The starting design is an antibody Fv that sits on a helix and adjoining loop of its target, the C-terminal TonB protein from Chryseobacterium, with both VH and VL making contact. All structures and binding effects described here are inferred by computation, and none has been measured.

Target sequence: MKNFIIFLGIFLNITTFGQQKEVKNENPKSISEVPNLAELRTKMKLDDVVTQADTAPEFPGGMEAFYRTFGEKMDVIEEKSRKINVRVYFIVEKNGFVRYVTALGENKKHLQAAETAIRRMFVRWKPAMINNEPVRFLYTFPLALKKY

Starting design: VH: DVQLQESGPSLVKPSQTLSLTCSVTGDSSYILGWSWIRKFPGNRLEYMGYVFLTGSTTYNPSLKSRISITRDTSKNQYYLDLNSVTTEDTATYYCANSNFKYWGQGTLVTVSA VL: DIVLTQSPATLSVTPGNSVSLSCRASQSVYIDLHWYQQKSHESPRLLIKFVSESVSGIPSRFSGSGSGTDFTLSINSVETEDFGMYFCQQTQSYPHTFGGGTKLEIK

The predicted pose of the binder on its target:
Amino acid sequence: MKNFIIFLGIFLNITTFGQQKEVKNENPKSISEVPNLAELRTKMKLDDVVTQADTAPEFPGGMEAFYRTFGEKMDVIEEKSRKINVRVYFIVEKNGFVRYVTALGENKKHLQAAETAIRRMFVRWKPAMINNEPVRFLYTFPLALKKY
Amino acid sequence: DVQLQESGPSLVKPSQTLSLTCSVTGDSSYILGWSWIRKFPGNRLEYMGYVFLTGSTTYNPSLKSRISITRDTSKNQYYLDLNSVTTEDTATYYCANSNFKYWGQGTLVTVSA
Amino acid sequence: DIVLTQSPATLSVTPGNSVSLSCRASQSVYIDLHWYQQKSHESPRLLIKFVSESVSGIPSRFSGSGSGTDFTLSINSVETEDFGMYFCQQTQSYPHTFGGGTKLEIK
Repeated sequence: MKNFIIFLGIFLNITTFGQQKEVKNENPKSISEVPNLAELRTKMKLDDVVTQADTAPEFPGGMEAFYRTFGEKMDVIEEKSRKINVRVYFIVEKNGFVRYVTALGENKKHLQAAETAIRRMFVRWKPAMINNEPVRFLYTFPLALKKY
Repeated sequence: DVQLQESGPSLVKPSQTLSLTCSVTGDSSYILGWSWIRKFPGNRLEYMGYVFLTGSTTYNPSLKSRISITRDTSKNQYYLDLNSVTTEDTATYYCANSNFKYWGQGTLVTVSA
Repeated sequence: DIVLTQSPATLSVTPGNSVSLSCRASQSVYIDLHWYQQKSHESPRLLIKFVSESVSGIPSRFSGSGSGTDFTLSINSVETEDFGMYFCQQTQSYPHTFGGGTKLEIK
């Protein structure tokens, strides 16, 4: 439980001043608490989608493996004096496939790189479950990197 | 521009720990993680492992009992420790970023009695 | 581990001619196949990522193709600075692995 929460941290960023960076991040408690919800509804179907479940969706190898793989699949964007500051959203469908990959933020190239990284992961997740039935699950996490 | 530079001993005795540092200069604010790769005599490349910006690691299973990759983000430095080395660990060691766009110049480490 | 087999081991070419280098994977790596150049006394340089995607700063004479298990790096009109070693790499599964390389040399 606690280790899972640590790996879902909203601060998956390099805010690393040489100290412990165990920043907890939790998925929104409900659809109404999803950041940028109004804009997001223009880009994906959110009918019958949850942000919490009895069993969370699981990337092969767990969410720690998900974030490491994300780091490997994301293109380097060389923009001096600009930091990455985006939020990534996607739906893990009932069949375990990811759809509606969306990144929101100010820098179009950063959005494209983040979305592309998710799309490069050609894997089937274990879907989220409520009462032993697969459900559509909206996962979201911030990607904010700080220049040192 | 991002620049990577490996540093550490060029000669290590068998059974000792090989310790290398990757120093990163320039704007690394868009780099999500760091890898170590080595090239053996005869041009064989081996992926050793990777550390993500959260500190989470993945290692080549062939090295798992001997390898440790760590970081000190305040110094913008990344470290490789390889325990219990043998002459078969003689190689040129490279650090690179997570998607292999940036590479250090490499440092030759010879393991010899 | 996924084994990448590169062929030929050595390829001799006259500058101005075109060549193709082969990389074959022991199992499907989907799009997770990348190409590197390494000249003597230099570190590897990423040429092509994800089978066929261009990399900033790499001449357009380099291109990649293939799918699944069979991949090709093409160099159109080889230039003298292109001679050196070429490696393919897969990042589909851990550990990531490299091919044994193809040496491109002047004929």

Numbering is sequential along each chain and follows no antibody scheme. VH CDR-H2 lies against the target helix around R68, and CDR-H1 reaches across target M74 and V76 toward K147. VL meets a charged patch formed by target E72, K73, D75 and R120. Each round edits the parent sequence, meaning the best design so far, and is compared with it.

Round 1 tries VH Y50F in CDR-H2, where the tyrosine rests against target R68 and E72 and hydrogen-bonds to the R68 backbone. Given this edit, binding is expected to be greatly diminished, and the parent sequence stands. The variant cannot be placed reliably on the target, so its contacts are unknown. Phenylalanine lacks only the hydroxyl, which suggests that the hydrogen bond matters.

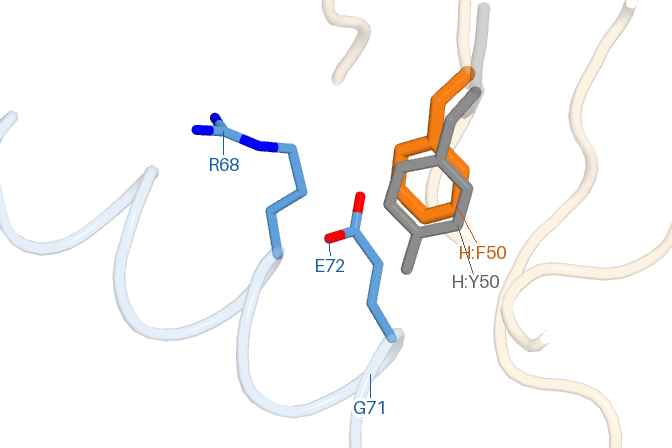
VH Y50F, with the old side chain in gray, the new one in orange, and target R68, G71 and E72 in blue. Only one of the repeated predictions is pictured each time, with dashes for its possible hydrogen bonds; the text follows the consensus of the predictions, so the two can differ.

Round 2 tries VL H96N in CDR-L3, replacing a histidine that hydrogen-bonds to target E72. The sequence containing it is predicted to bind much more loosely and is set aside. No trustworthy bound structure emerges. Asparagine can also donate a hydrogen bond, but it may be too short to reach the carboxylate.

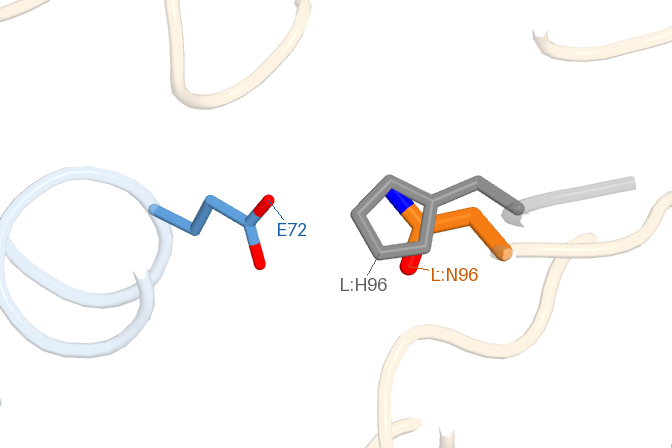
VL H96N beside target E72.

Round 3 tries VH T58S at a CDR-H2 threonine that hydrogen-bonds to target R68. The variant shows a large predicted affinity loss, so threonine stays. How the variant would sit is uncertain. Serine keeps the hydroxyl, and one possibility is that threonine's methyl group is needed to orient it.

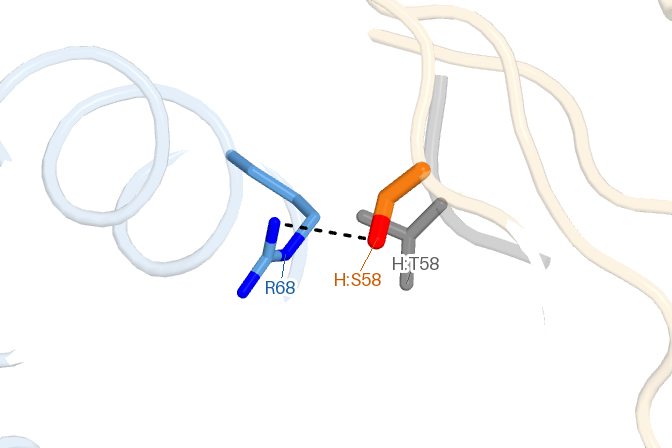
VH T58S beside target R68.

Round 4 tries VH S29P in CDR-H1, where the serine lies against target K147. Given this edit, binding is expected to improve, and it enters the parent sequence. The Fv shifts, and the proline settles on target V76. The VH S28 backbone now hydrogen-bonds to target K147, while VH Y30 leaves target V76 and I77 and bonds to the backbone of target S81 and R82. Proline restricts backbone motion and may hold the loop in a shape that suits this surface.

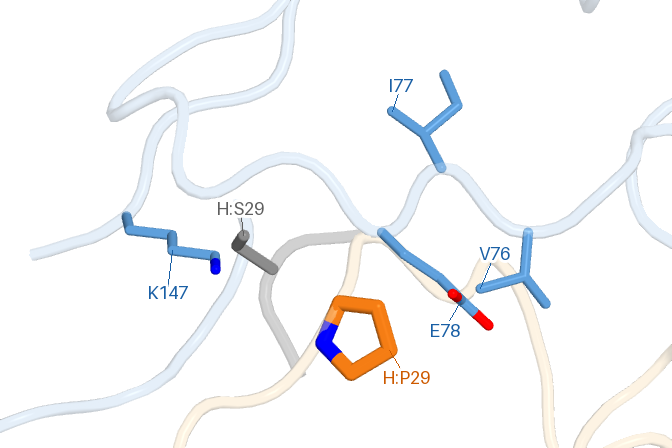
VH S29P with target V76, I77, E78 and K147, the old binder overlaid on the new pose.

Round 5 tries VH Y30F in the same loop. The tyrosine hydrogen-bonds to the backbone of target S81, R82 and K83, and touches target K83, I84, L145 and K147. The sequence containing phenylalanine is predicted to bind more tightly and becomes the parent sequence. The hydrogen bonds go, but the ring keeps its packing partners and adds target R82 and K146, and VH D27 comes against target K80. Without a hydroxyl to accommodate, the ring probably fits more snugly.

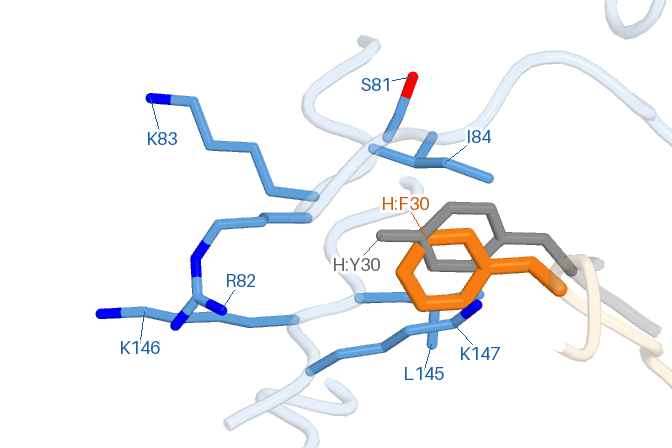
VH Y30F among target S81 to I84 and L145 to K147.

Round 6 tries VH S56I in CDR-H2, where the serine both touches and hydrogen-bonds to target R68. The result is a predicted affinity loss, and the edit is dropped. Isoleucine contacts target E64 and R68 but cannot make the hydrogen bond. VH Y50 also loses its bond to the target R68 backbone, and VH F52 comes off target G71. The extra bulk seems to disturb the loop's fit along the helix.

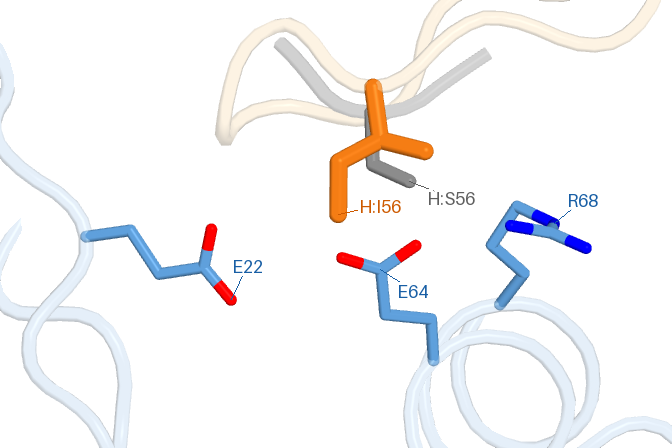
VH S56I with target E22, E64 and R68.

Round 7 tries VL E53R in CDR-L2. The glutamate forms a salt bridge with target R120 but also lies near the negative charge of target D75. Given this edit, much weaker binding is expected, and the parent sequence is kept. The arginine finds no lasting partner, although VH F52 and T54 pick up contact with target F7. The likely cost is the lost salt bridge, whose benefit appears to outweigh any repulsion from target D75.

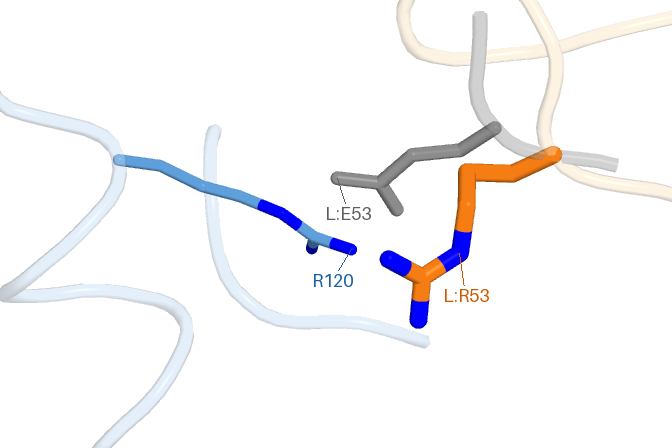
VL E53R beside target R120.

Round 8 tries VH T57R at a CDR-H2 threonine that only grazes target R68. The sequence containing it is predicted to bind about as tightly as before, and it is not carried forward. Arginine makes similarly marginal contact with target R68, so this side chain probably contributes little to the interface.

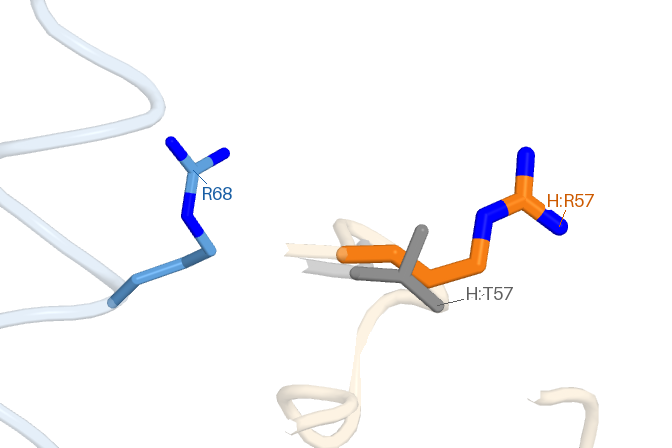
VH T57R beside target R68.

Round 9 tries VH L32Y in CDR-H1, where the leucine nestles against target F70, G71 and M74. Predicted affinity falls sharply, so leucine stays. The Fv moves, with the tyrosine touching target G71, M74 and L145 but not F70, and VH F52 loses target G71. The longer, rigid side chain probably does not fit the space that leucine fills.

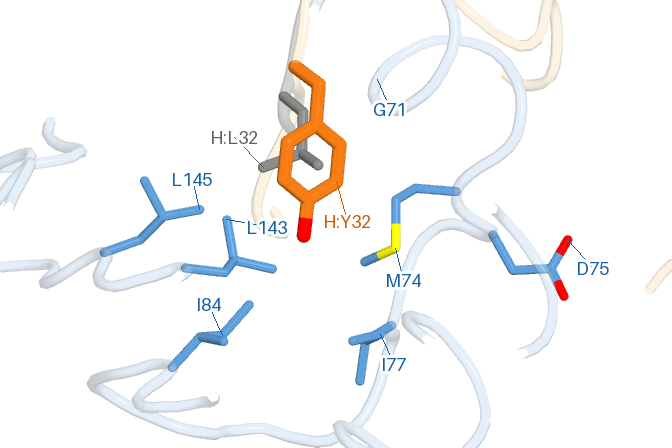
VH L32Y with target residues including G71, M74, I84 and L145.

Round 10 tries VH S28M at a CDR-H1 position whose backbone hydrogen-bonds to target K147. Given this edit, binding is expected to be essentially unaltered, and the parent sequence stands. The bond persists, and elsewhere VL H96 gains packing against target E72. A contact made through the backbone plausibly leaves the side chain free to vary.

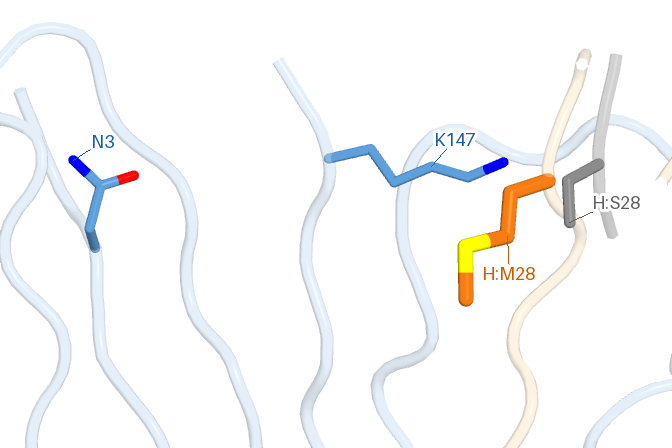
VH S28M with target N3 and K147.

Round 11 tries VH Y102E in CDR-H3, where the tyrosine leans on target V76 and hydrogen-bonds to target E78. The sequence containing it is predicted to bind far more loosely and is discarded. Glutamate holds no consistent contact. VH D27 also leaves target K80, and VH Y50 and S56 lose their hydrogen bonds to target R68. The edit removes a ring from a hydrophobic contact and puts an acid near another acid, either of which could loosen the wider interface.

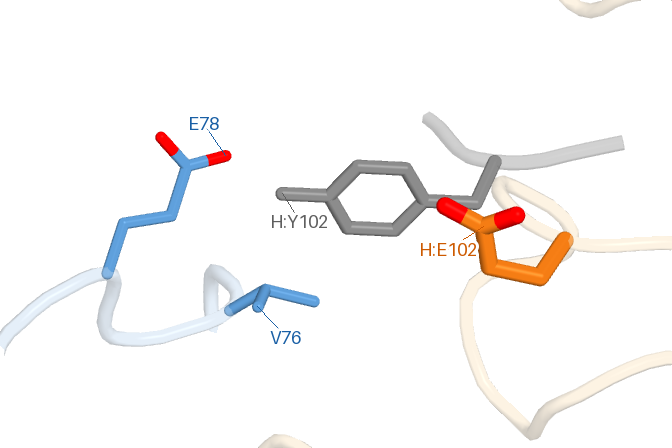
VH Y102E with target V76 and E78.

Round 12 tries VH S56Y, again replacing the serine that touches and hydrogen-bonds to target R68. The variant has a large predicted affinity loss and is not kept. Tyrosine lies against target E64 instead, VH Y50 loses its bond to the target R68 backbone, and VH F30 gains contact with target S81. As with isoleucine, a larger residue appears to disrupt the bonding around target R68, even though this one carries a hydroxyl.

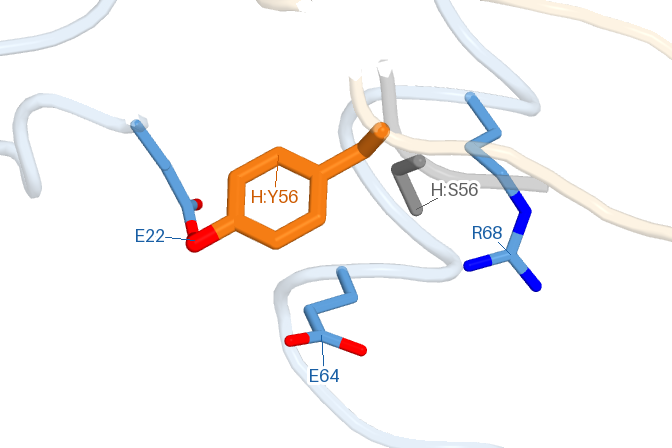
VH S56Y with target E22, E64 and R68.

Round 13 tries VL D32N in CDR-L1, where the aspartate forms a salt bridge with target K73. Given this edit, improved binding is expected, and it joins the parent sequence. Asparagine hydrogen-bonds to both target K73 and the target R120 backbone. VL T91 adds a bond to target K73, and VL Q92 bonds to the target M121 backbone. An amide can donate as well as accept hydrogen bonds, and the resulting network probably more than repays the lost charge pair.

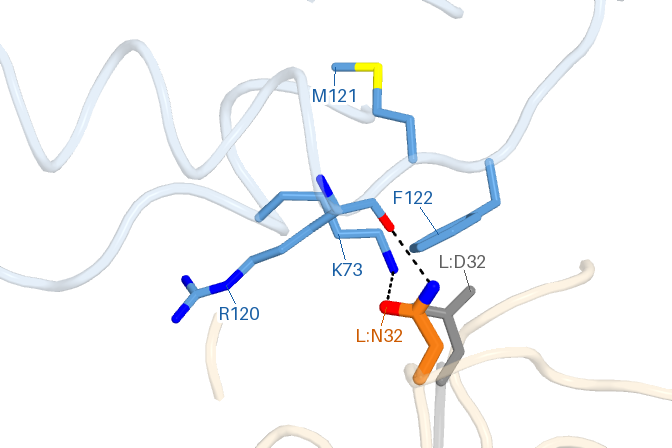
VL D32N with target K73, R120, M121 and F122.

Round 14 tries VH S98N at a CDR-H3 serine that hydrogen-bonds to the target G71 backbone. The sequence containing it is predicted to bind with roughly unchanged tightness, so serine stays. Asparagine keeps that bond and adds one to the target M74 backbone. VH N99 meets target V76, while VH F30 loses target S81. These gains and losses may cancel, but the contacts alone do not settle it.

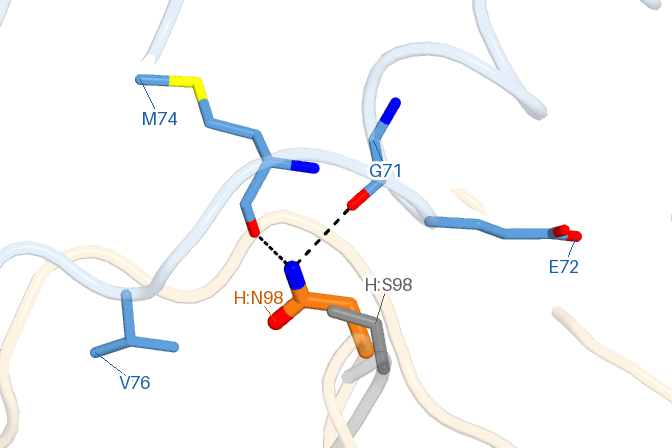
VH S98N with target G71, E72, M74 and V76.

The best design overall carries VH S29P, VH Y30F and VL D32N. It is predicted to bind far better than the starting design, and its interface is modelled with confidence.

Final design: VH: DVQLQESGPSLVKPSQTLSLTCSVTGDSPFILGWSWIRKFPGNRLEYMGYVFLTGSTTYNPSLKSRISITRDTSKNQYYLDLNSVTTEDTATYYCANSNFKYWGQGTLVTVSA VL: DIVLTQSPATLSVTPGNSVSLSCRASQSVYINLHWYQQKSHESPRLLIKFVSESVSGIPSRFSGSGSGTDFTLSINSVETEDFGMYFCQQTQSYPHTFGGGTKLEIK

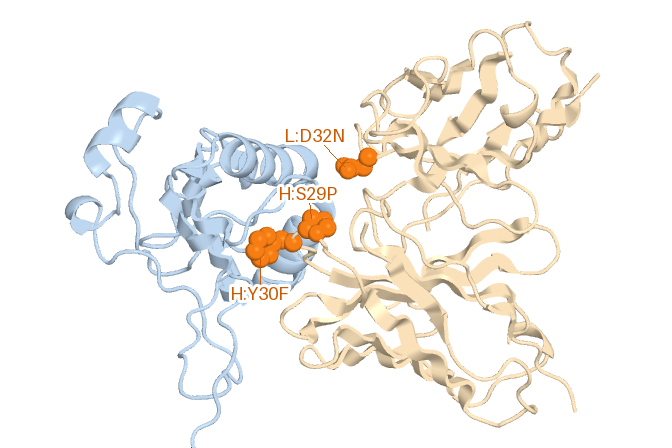
The whole final complex, with the target in pale blue, the binder in pale orange, and side chains that differ from the start as orange spheres.

Along the target helix, the predictions favor closely fitted polar side chains: VH Y50, S56 and T58 around target R68, and VL H96 at target E72. At the neighboring basic patch, they favor a neutral amide at VL position 32, linking target K73 to the R120 backbone, and an acid at VL position 53 to pair with target R120. Nonpolar packing is best served by VH P29 and Y102 on target V76, VH F30 against target I84 and L145, and VH L32 against target F70 and M74.

The predictions disfavor trimming the hydrogen-bonding residues at the helix, adding bulk at VH positions 32 or 56, reversing the charge at VL position 53, and placing an acid at VH position 102. VH positions 28, 57 and 98 tolerate the edits tried, with no clear predicted gain.